# Mutating a nanobody against a copper-binding protein from Reyranella

The surface that this nanobody covers is a patch of neighbouring β-strands and their adjoining loops, where charged side chains lie among glycines and prolines. It belongs to a copper-binding protein from Reyranella, of which the sequence below may be a single domain.

Target sequence: MIQEKAAPTDEPLASGRVVAVDRAASRITLEYRPIPALFLEGGTRIFHVDDPTSLKGLGPGDKVRFEVERDGRSYTIVRLVNSN

Starting nanobody: EVQLVESGGGTVQPGGSLRLSCEVSGTFYGIGVAGWDRQAPGKQRELVATIFSDGSTNYADSVKGRFAISRDKDKNTVYLEMNNLKPEDTAVYYCDVMLINPRGIYDERSWGQGTQVTVSS

Folding the sequences together gives this model.
């Protein structure tokens, strides 16, 4: 539908655990469950984060809910919420 | 080669309890992150509970304090203990596991047909 927008608040957020944070590189390593809408199998992966301020206060072991967008071969976190 | 079987569903009255099991069999090094989702008719599949490789857990707000996910590594089984069940918990429940390969990398998802939970008076 050419006029449809993404439904950011209606989509279920993915579930992850922080393994590592690299705020200077705008990257976070998450162990996470599959994201079927993106055909992304679960596991452990480094994600780029579009807004590195969302990484403030996160560290290994923290639980997060997050939204990912695919841009070609890349996966970028566009929403990240601490869910401890 | 890997089989996943959910079981333990049934019909209970509000306030009742059920324990779901997700038994994983076949050839694999181990189970990494795992969890339970549910889907009621006409609704989107929703996350219920996650257990991570380090044993820590995460829950949907709607079940927090009532449900507990756990696993038994010796039996390769993931459990969901459901207490104080409500009619809105009625759904088919699905287990989802990520398998660890010899390189220590998660590379395979497995899930079954689901198990029905019905909460009715």
């Amino acid at each position: 539908m050419i006029q449809e927008k993404a439904a950011p608040t209606d989509e279920p957020l993915a579930s992850g655990r922080v393994v590592a944070v690299d705020r200077a590189a705008s990257r976070i390593t998450l162990e996470y469950r599959p994201i079927p809408a993106l055909f992304l199998e679960g596991g452990t992966r480094i994600f780029h984060v579009d807004d590195p301020t969302s990484l403030k206060g996160l560290g290994p072991g923290d639980k997060v809910r997050f939204e990912v967008e695919r841009d070609g071969r890349s996966y970028t976190i566009v929403r990240l919420v601490n869910s401890n | 080669e890997v089989q996943l079987v959910e079981s333990g569903g049934g019909t209970v009255q509000p306030g009742g309890s059920l324990r779901l099991s997700c038994e994983v069999s076949g050839t694999f090094y181990g189970i990494g992150v795992a969890g339970w989702d549910r889907q009621a008719p006409g609704k989107q599949r929703e996350l219920v509970a996650t257990i991570f490789s380090d044993g820590s857990t995460n829950y949907a707000d709607s079940v927090k304090g009532r449900f507990a996910i756990s696993r038994d590594k010796d039996k390769n089984t993931v459990y969901l203990e459901m207490n104080n069940l409500k009619p809105e918990d009625t759904a088919v429940y699905y287990c989802d596991v990520m398998l660890i390969n010899p390189r220590g990398i998660y590379d395979e998802r497995s899930w079954g047909q689901g198990t029905q939970v019905t909460v009715s008076s």

All structures and binding effects described here come from computer prediction, not from laboratory experiments. Residues are numbered sequentially along each chain, without an antibody numbering scheme.

In the starting model, the binder's CDR2 loop lies across target residues Ser15 to Arg17, Glu31 and Lys63. Binder Asp37 and Asp96 form salt bridges with target Arg33, and CDR3 reaches target Pro34 and Gly42. Each candidate carries one or more mutations of the binder and is compared with the reference, the best design up to that point.

## Met98Ile

Met98Ile, in CDR3, gives a large predicted loss, and the starting design remains the reference. The methionine rests against target Pro34 and Gly42, whereas the isoleucine candidate cannot be placed reliably on the target. Both residues are hydrophobic, but isoleucine branches at the β-carbon, next to the backbone, and may be too bulky there.

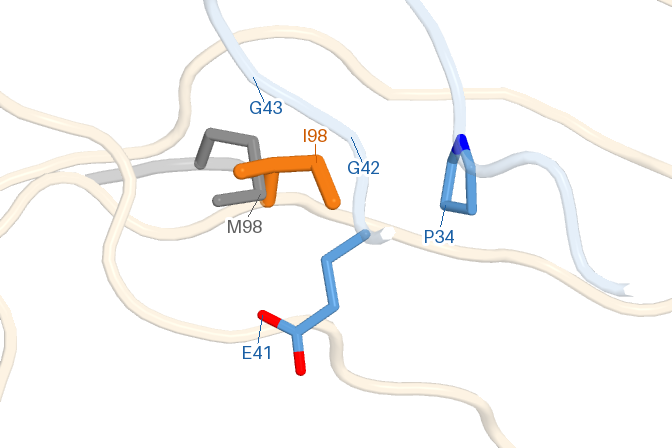
Met98Ile near target Pro34, Glu41, Gly42 and Gly43, with the old side chain gray, the new one orange and target residues blue. Each close-up shows one of several predicted models, with close polar atoms joined by dashes; only those that persist from model to model count as bonds in the text.

## Thr50Gln

With Thr50Gln in CDR2, the nanobody is expected to be a much weaker binder. Thr50 hydrogen-bonds to target Ser15 and Arg33 and also lies against the arginine. Glutamine can make hydrogen bonds too, but its longer reach probably misplaces the polar group, and no trustworthy binding arrangement emerges.

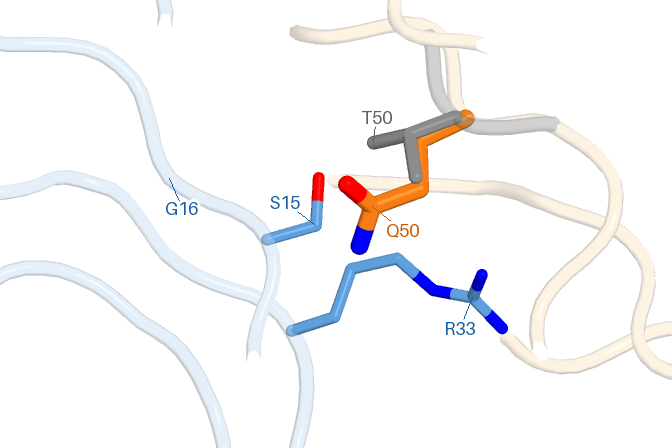
Thr50Gln, overlaid on the earlier pose, with target Ser15, Gly16 and Arg33.

## Tyr106Thr

The predicted effect of Tyr106Thr, in CDR3, is negative. The tyrosine only grazes target Gly42, and the threonine makes no lasting contact. So small a difference at the interface does not readily explain the result.

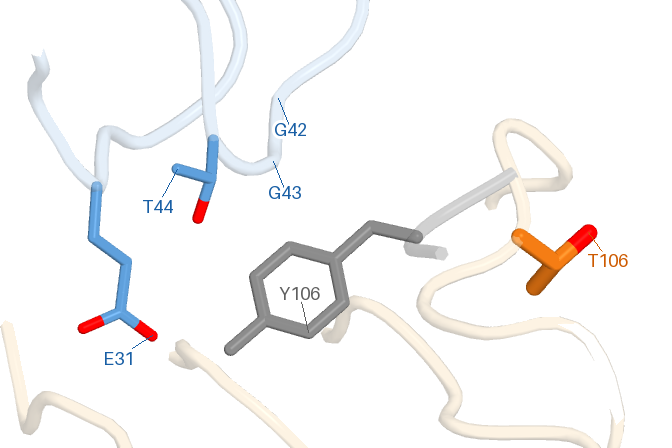
Tyr106Thr with target Glu31, Gly42, Gly43 and Thr44.

## Ser56Thr

The CDR2 candidate Ser56Thr is predicted to bind far more weakly. Ser56 hydrogen-bonds to target Lys63. Threonine retains the hydroxyl, yet the modelled complex becomes uncertain, perhaps because the added methyl group crowds the loop or turns the hydroxyl away.

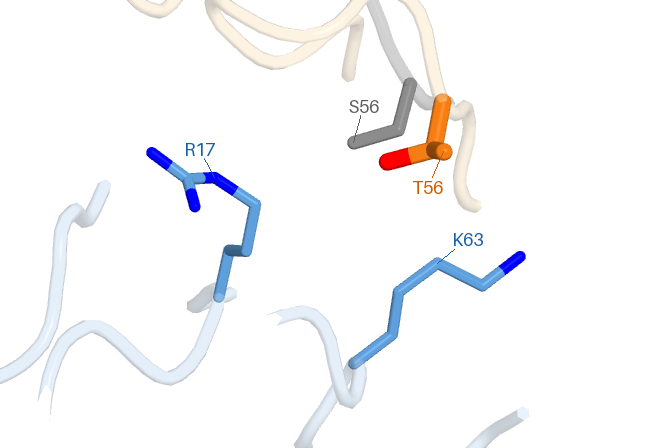
Ser56Thr beside target Arg17 and Lys63.

## Asp54Lys + Asp96Pro + Tyr106His

Combining Asp54Lys in CDR2 with Asp96Pro and Tyr106His in CDR3 produces a large predicted loss. The mutations remove the acidic partners in the salt bridges from Asp54 to target Arg17 and from Asp96 to target Arg33, and replace the ring that grazes Gly42. The candidate finds no dependable position. Charge repulsion from lysine and backbone strain from proline are both plausible, but the individual effects cannot be separated.

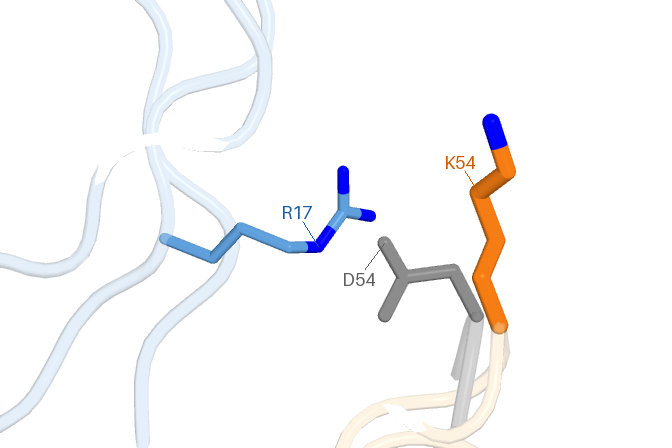
Asp54Lys, overlaid on the earlier pose, with target Arg17.

## Ser53Arg

Ser53Arg, in CDR2, is expected to be a far weaker binder. Ser53 hydrogen-bonds to target Glu31 through both backbone and side chain, and with arginine only the backbone bond survives. No salt bridge appears despite the opposite charges. Arginine is probably too long for a partner this close, and it also brings positive charge near target Arg17.

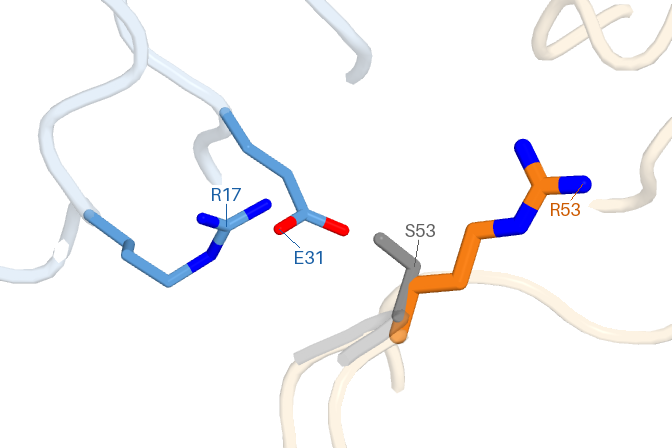
Ser53Arg beside target Arg17 and Glu31.

## Phe52Lys

For Phe52Lys, also in CDR2, the predicted effect is strongly negative. The phenylalanine covers target Gly16, Arg17, Glu31 and Lys63, and without it the model cannot settle on a complex. Glycine has no side chain, so a flat ring can lie close to its backbone, among the aliphatic stems of the charged residues. Lysine offers no comparable face.

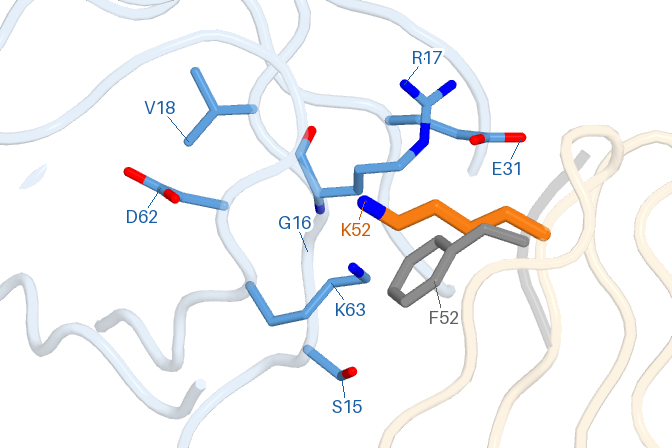
Phe52Lys, overlaid on the earlier pose, with target residues including Gly16, Arg17, Glu31 and Lys63.

## Gly30Ser + Glu108Tyr + Arg109Thr

Gly30Ser in CDR1, together with Glu108Tyr and Arg109Thr in CDR3, yields a predicted gain, and this candidate becomes the reference. Position 30 makes no regular contact before or after. Glu108 has none either, while Tyr108 brushes target Glu41. Arg109 only skims target Pro34 and Pro36, whereas Thr109 sits against Pro34.

The shorter threonine may fit the proline better, and removing Glu108 may ease repulsion from Glu41. Because the mutations arrive together, none can be credited alone.

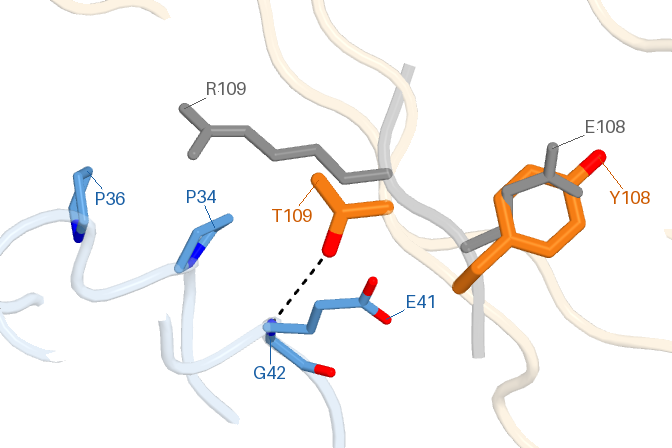
Arg109Thr and Glu108Tyr with target Pro34, Pro36, Glu41 and Gly42.

## Phe52Leu

A large predicted loss follows from Phe52Leu in CDR2, so the reference stands. Leucine preserves the hydrophobic character of the residue covering target Gly16, Arg17, Glu31 and Lys63, but the binder's placement becomes unreliable. As lysine also fares poorly, the ring's breadth and flatness seem to matter beyond hydrophobicity alone.

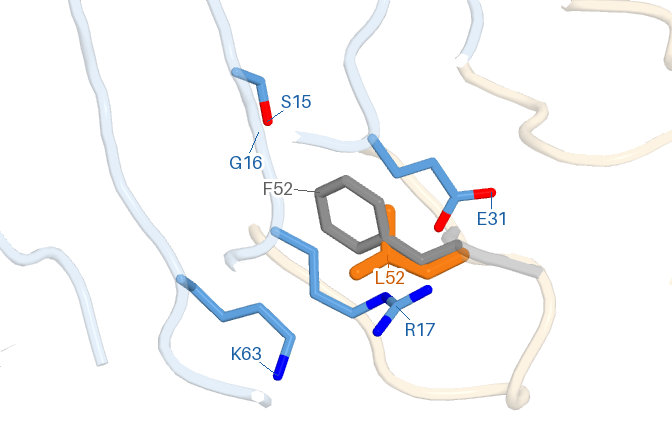
Phe52Leu, overlaid on the earlier pose, with target Ser15, Gly16, Arg17, Glu31 and Lys63.

## Tyr106Lys

The CDR3 candidate Tyr106Lys is predicted to bind more tightly and takes over as the reference. In the preceding reference, Tyr106 is more engaged than at the start, hydrogen-bonding to target Glu31 and lying against Glu31, Gly43 and Thr44. Lys106 gives up all of this, but contacts appear elsewhere: binder Val33 meets target Tyr32, and framework residues Gln44 and Leu47 meet target Asp10 and Ala14.

The binder may be seating itself slightly differently. Simply removing the ring is not a sufficient explanation, since threonine gives a predicted loss here, albeit in the starting design.

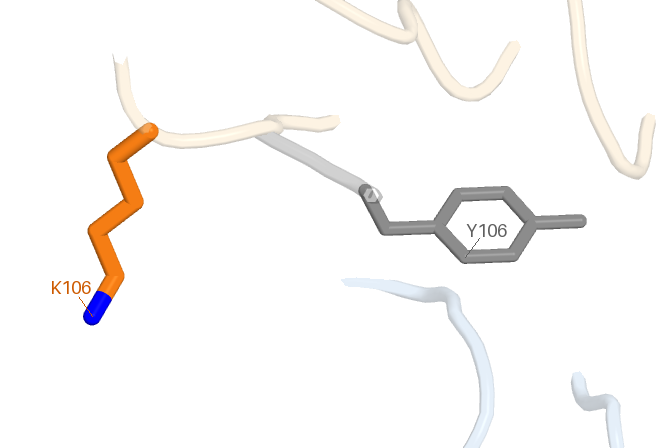
Tyr106Lys, with the old binder overlaid on the new pose and no target residue near enough to draw.

## Phe52Lys in the Lys106 background

Made in the updated reference, Phe52Lys is again expected to be a much weaker binder. The ring still covers target Gly16, Arg17, Glu31 and Lys63, and its replacement again leaves the complex ill-defined. The mutations accumulated in CDR1 and CDR3 do not appear to relieve the dependence on this CDR2 residue.

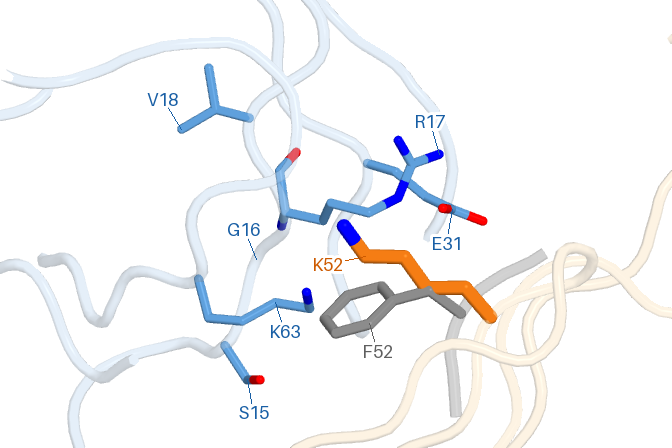
Phe52Lys, overlaid on the earlier pose, with target residues including Val18, Gly16, Arg17, Glu31 and Lys63.

## Met98Leu

The predicted effect of Met98Leu, in CDR3, is positive, and the mutation is carried forward. At this stage the methionine touches target Gly42 and Gly43, while leucine touches only Gly42, so added contact is not the explanation. Leucine is less flexible than methionine and may cost less to fix in place. Unlike isoleucine, it is also unbranched at the β-carbon, although the two are tested in different backgrounds.

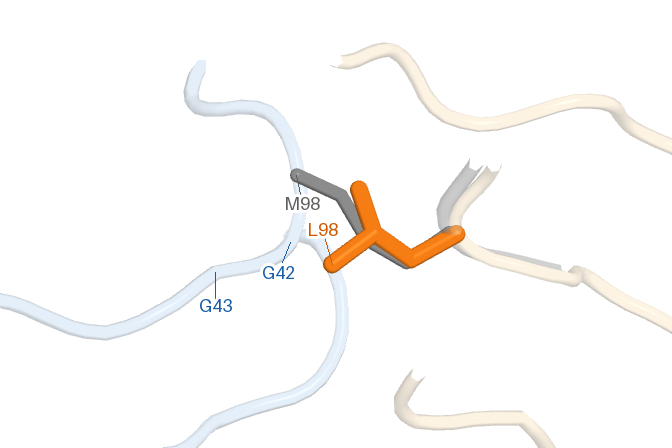
Met98Leu beside target Gly42 and Gly43.

## Ala34Gly + Asp54Arg + Leu98Thr

This candidate, with Ala34Gly in CDR1, Asp54Arg in CDR2 and Leu98Thr in CDR3, is predicted to bind far more weakly. In the reference, Ala34 lightly touches target Arg33, Asp54 pairs with Arg17, and Leu98 rests on Gly42. No credible complex remains after mutation. Opposing one arginine with another and restoring a β-branch at position 98 could both contribute, but neither is isolated here.

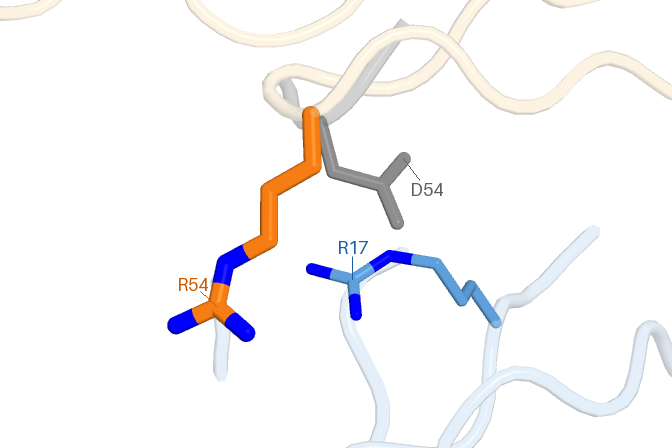
Asp54Arg, overlaid on the earlier pose, with target Arg17.

## Ser56Asp

Ser56Asp, in CDR2, brings a predicted loss. The serine's hydrogen bond to target Lys63 gives way to close contact and a salt bridge, which might look like an improvement. However, binder Phe52 loses its own contact with Lys63, suggesting that the aspartate draws the lysine away from the ring. A new charge pair need not repay the packing it disturbs.

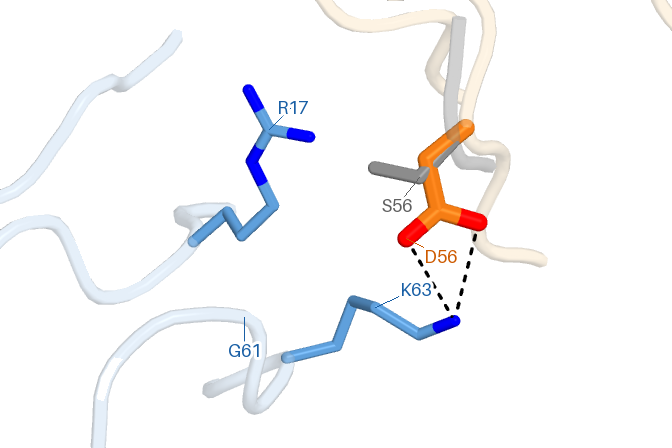
Ser56Asp with target Arg17, Gly61 and Lys63.

## Val33Trp

With Val33Trp in CDR1, the predicted effect is strongly negative. The compact valine fits against target Glu31 and Tyr32, whereas the tryptophan candidate has no well-defined binding mode. The much larger indole ring probably cannot be accommodated without pushing the surfaces apart.

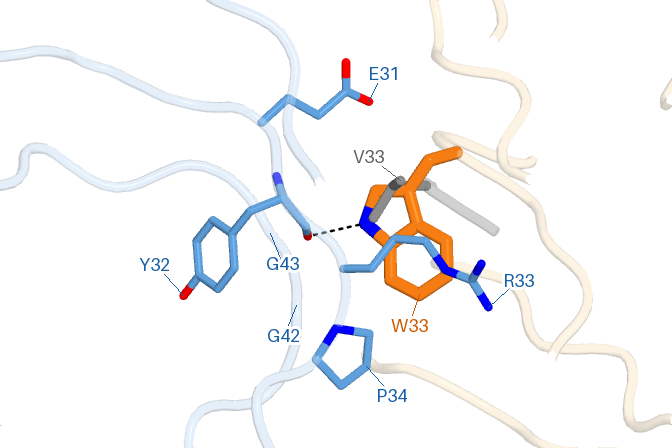
Val33Trp with target Glu31 to Pro34, Gly42 and Gly43.

## Gly35Tyr

Gly35Tyr, also in CDR1, is expected to be a far weaker binder. Gly35 makes only glancing contact with target Arg33, but the tyrosine candidate cannot be positioned with any certainty. The missing side chain of glycine may leave the room that Arg33 needs to reach binder Asp37 and Asp96.

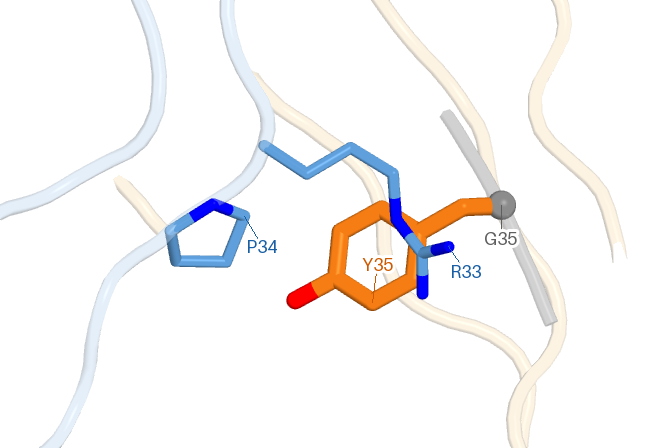
Gly35Tyr, overlaid on the earlier pose, with target Arg33 and Pro34.

## Asp54Gly

The CDR2 mutation Asp54Gly causes a large predicted loss and is not retained. It removes the side chain that lies against target Arg17 and forms a salt bridge with it, and the predicted complex becomes unreliable. Here position 54 changes alone, with no positive charge introduced. The aspartate itself therefore seems important, although added loop flexibility could contribute.

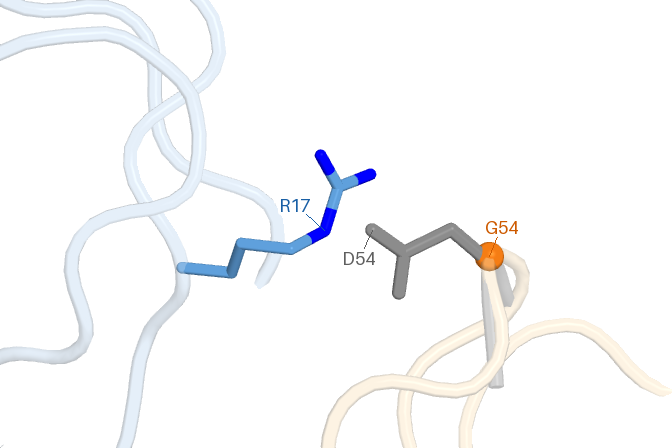
Asp54Gly, overlaid on the earlier pose, with target Arg17.

## The resulting design

The best design is the Met98Leu candidate, which carries Gly30Ser + Met98Leu + Tyr106Lys + Glu108Tyr + Arg109Thr. It is expected to be a much stronger binder than the starting nanobody, and its interface is modelled with confidence.

Final sequence: EVQLVESGGGTVQPGGSLRLSCEVSGTFYSIGVAGWDRQAPGKQRELVATIFSDGSTNYADSVKGRFAISRDKDKNTVYLEMNNLKPEDTAVYYCDVLLINPRGIKDYTSWGQGTQVTVSS

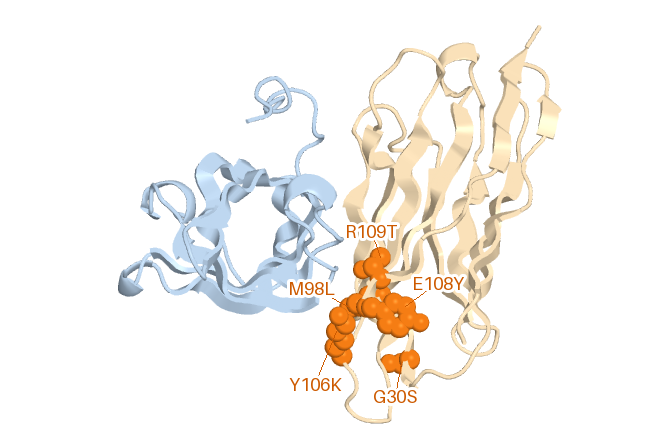
The final complex, with the target pale blue, the binder pale orange and side chains that differ from the start as orange spheres.

## What this target wants from a binder

The predictions favor keeping CDR2 intact. Binder Phe52 supplies a flat aromatic face over target Ser15 to Arg17, Glu31 and Lys63, and Asp54 supplies a negative charge for Arg17. Small hydroxyl-bearing residues suit the surrounding positions: Thr50 for target Ser15 and Arg33, Ser53 for Glu31, and Ser56 for Lys63.

Target Arg33 is a second focus, met by binder Asp37, Asp96 and the backbone of Ala49, although these are not tested individually. Nearby, the models prefer a compact Val33 and a glycine at binder position 35.

The predicted gains all involve CDR3. Leucine is favored at position 98, against target Gly42, and lysine at 106, despite its lack of steady contact. Thr109, adopted along with Ser30 and Tyr108, ends up resting on target Pro34 and hydrogen-bonding to Glu41 and the backbone of Gly42.

The predictions argue against losing the ring at binder position 52 or the acid at 54, enlarging residues 33, 35, 50, 53 or 56, and placing a β-branched side chain at 98. They also discourage adding a salt bridge at the expense of existing packing.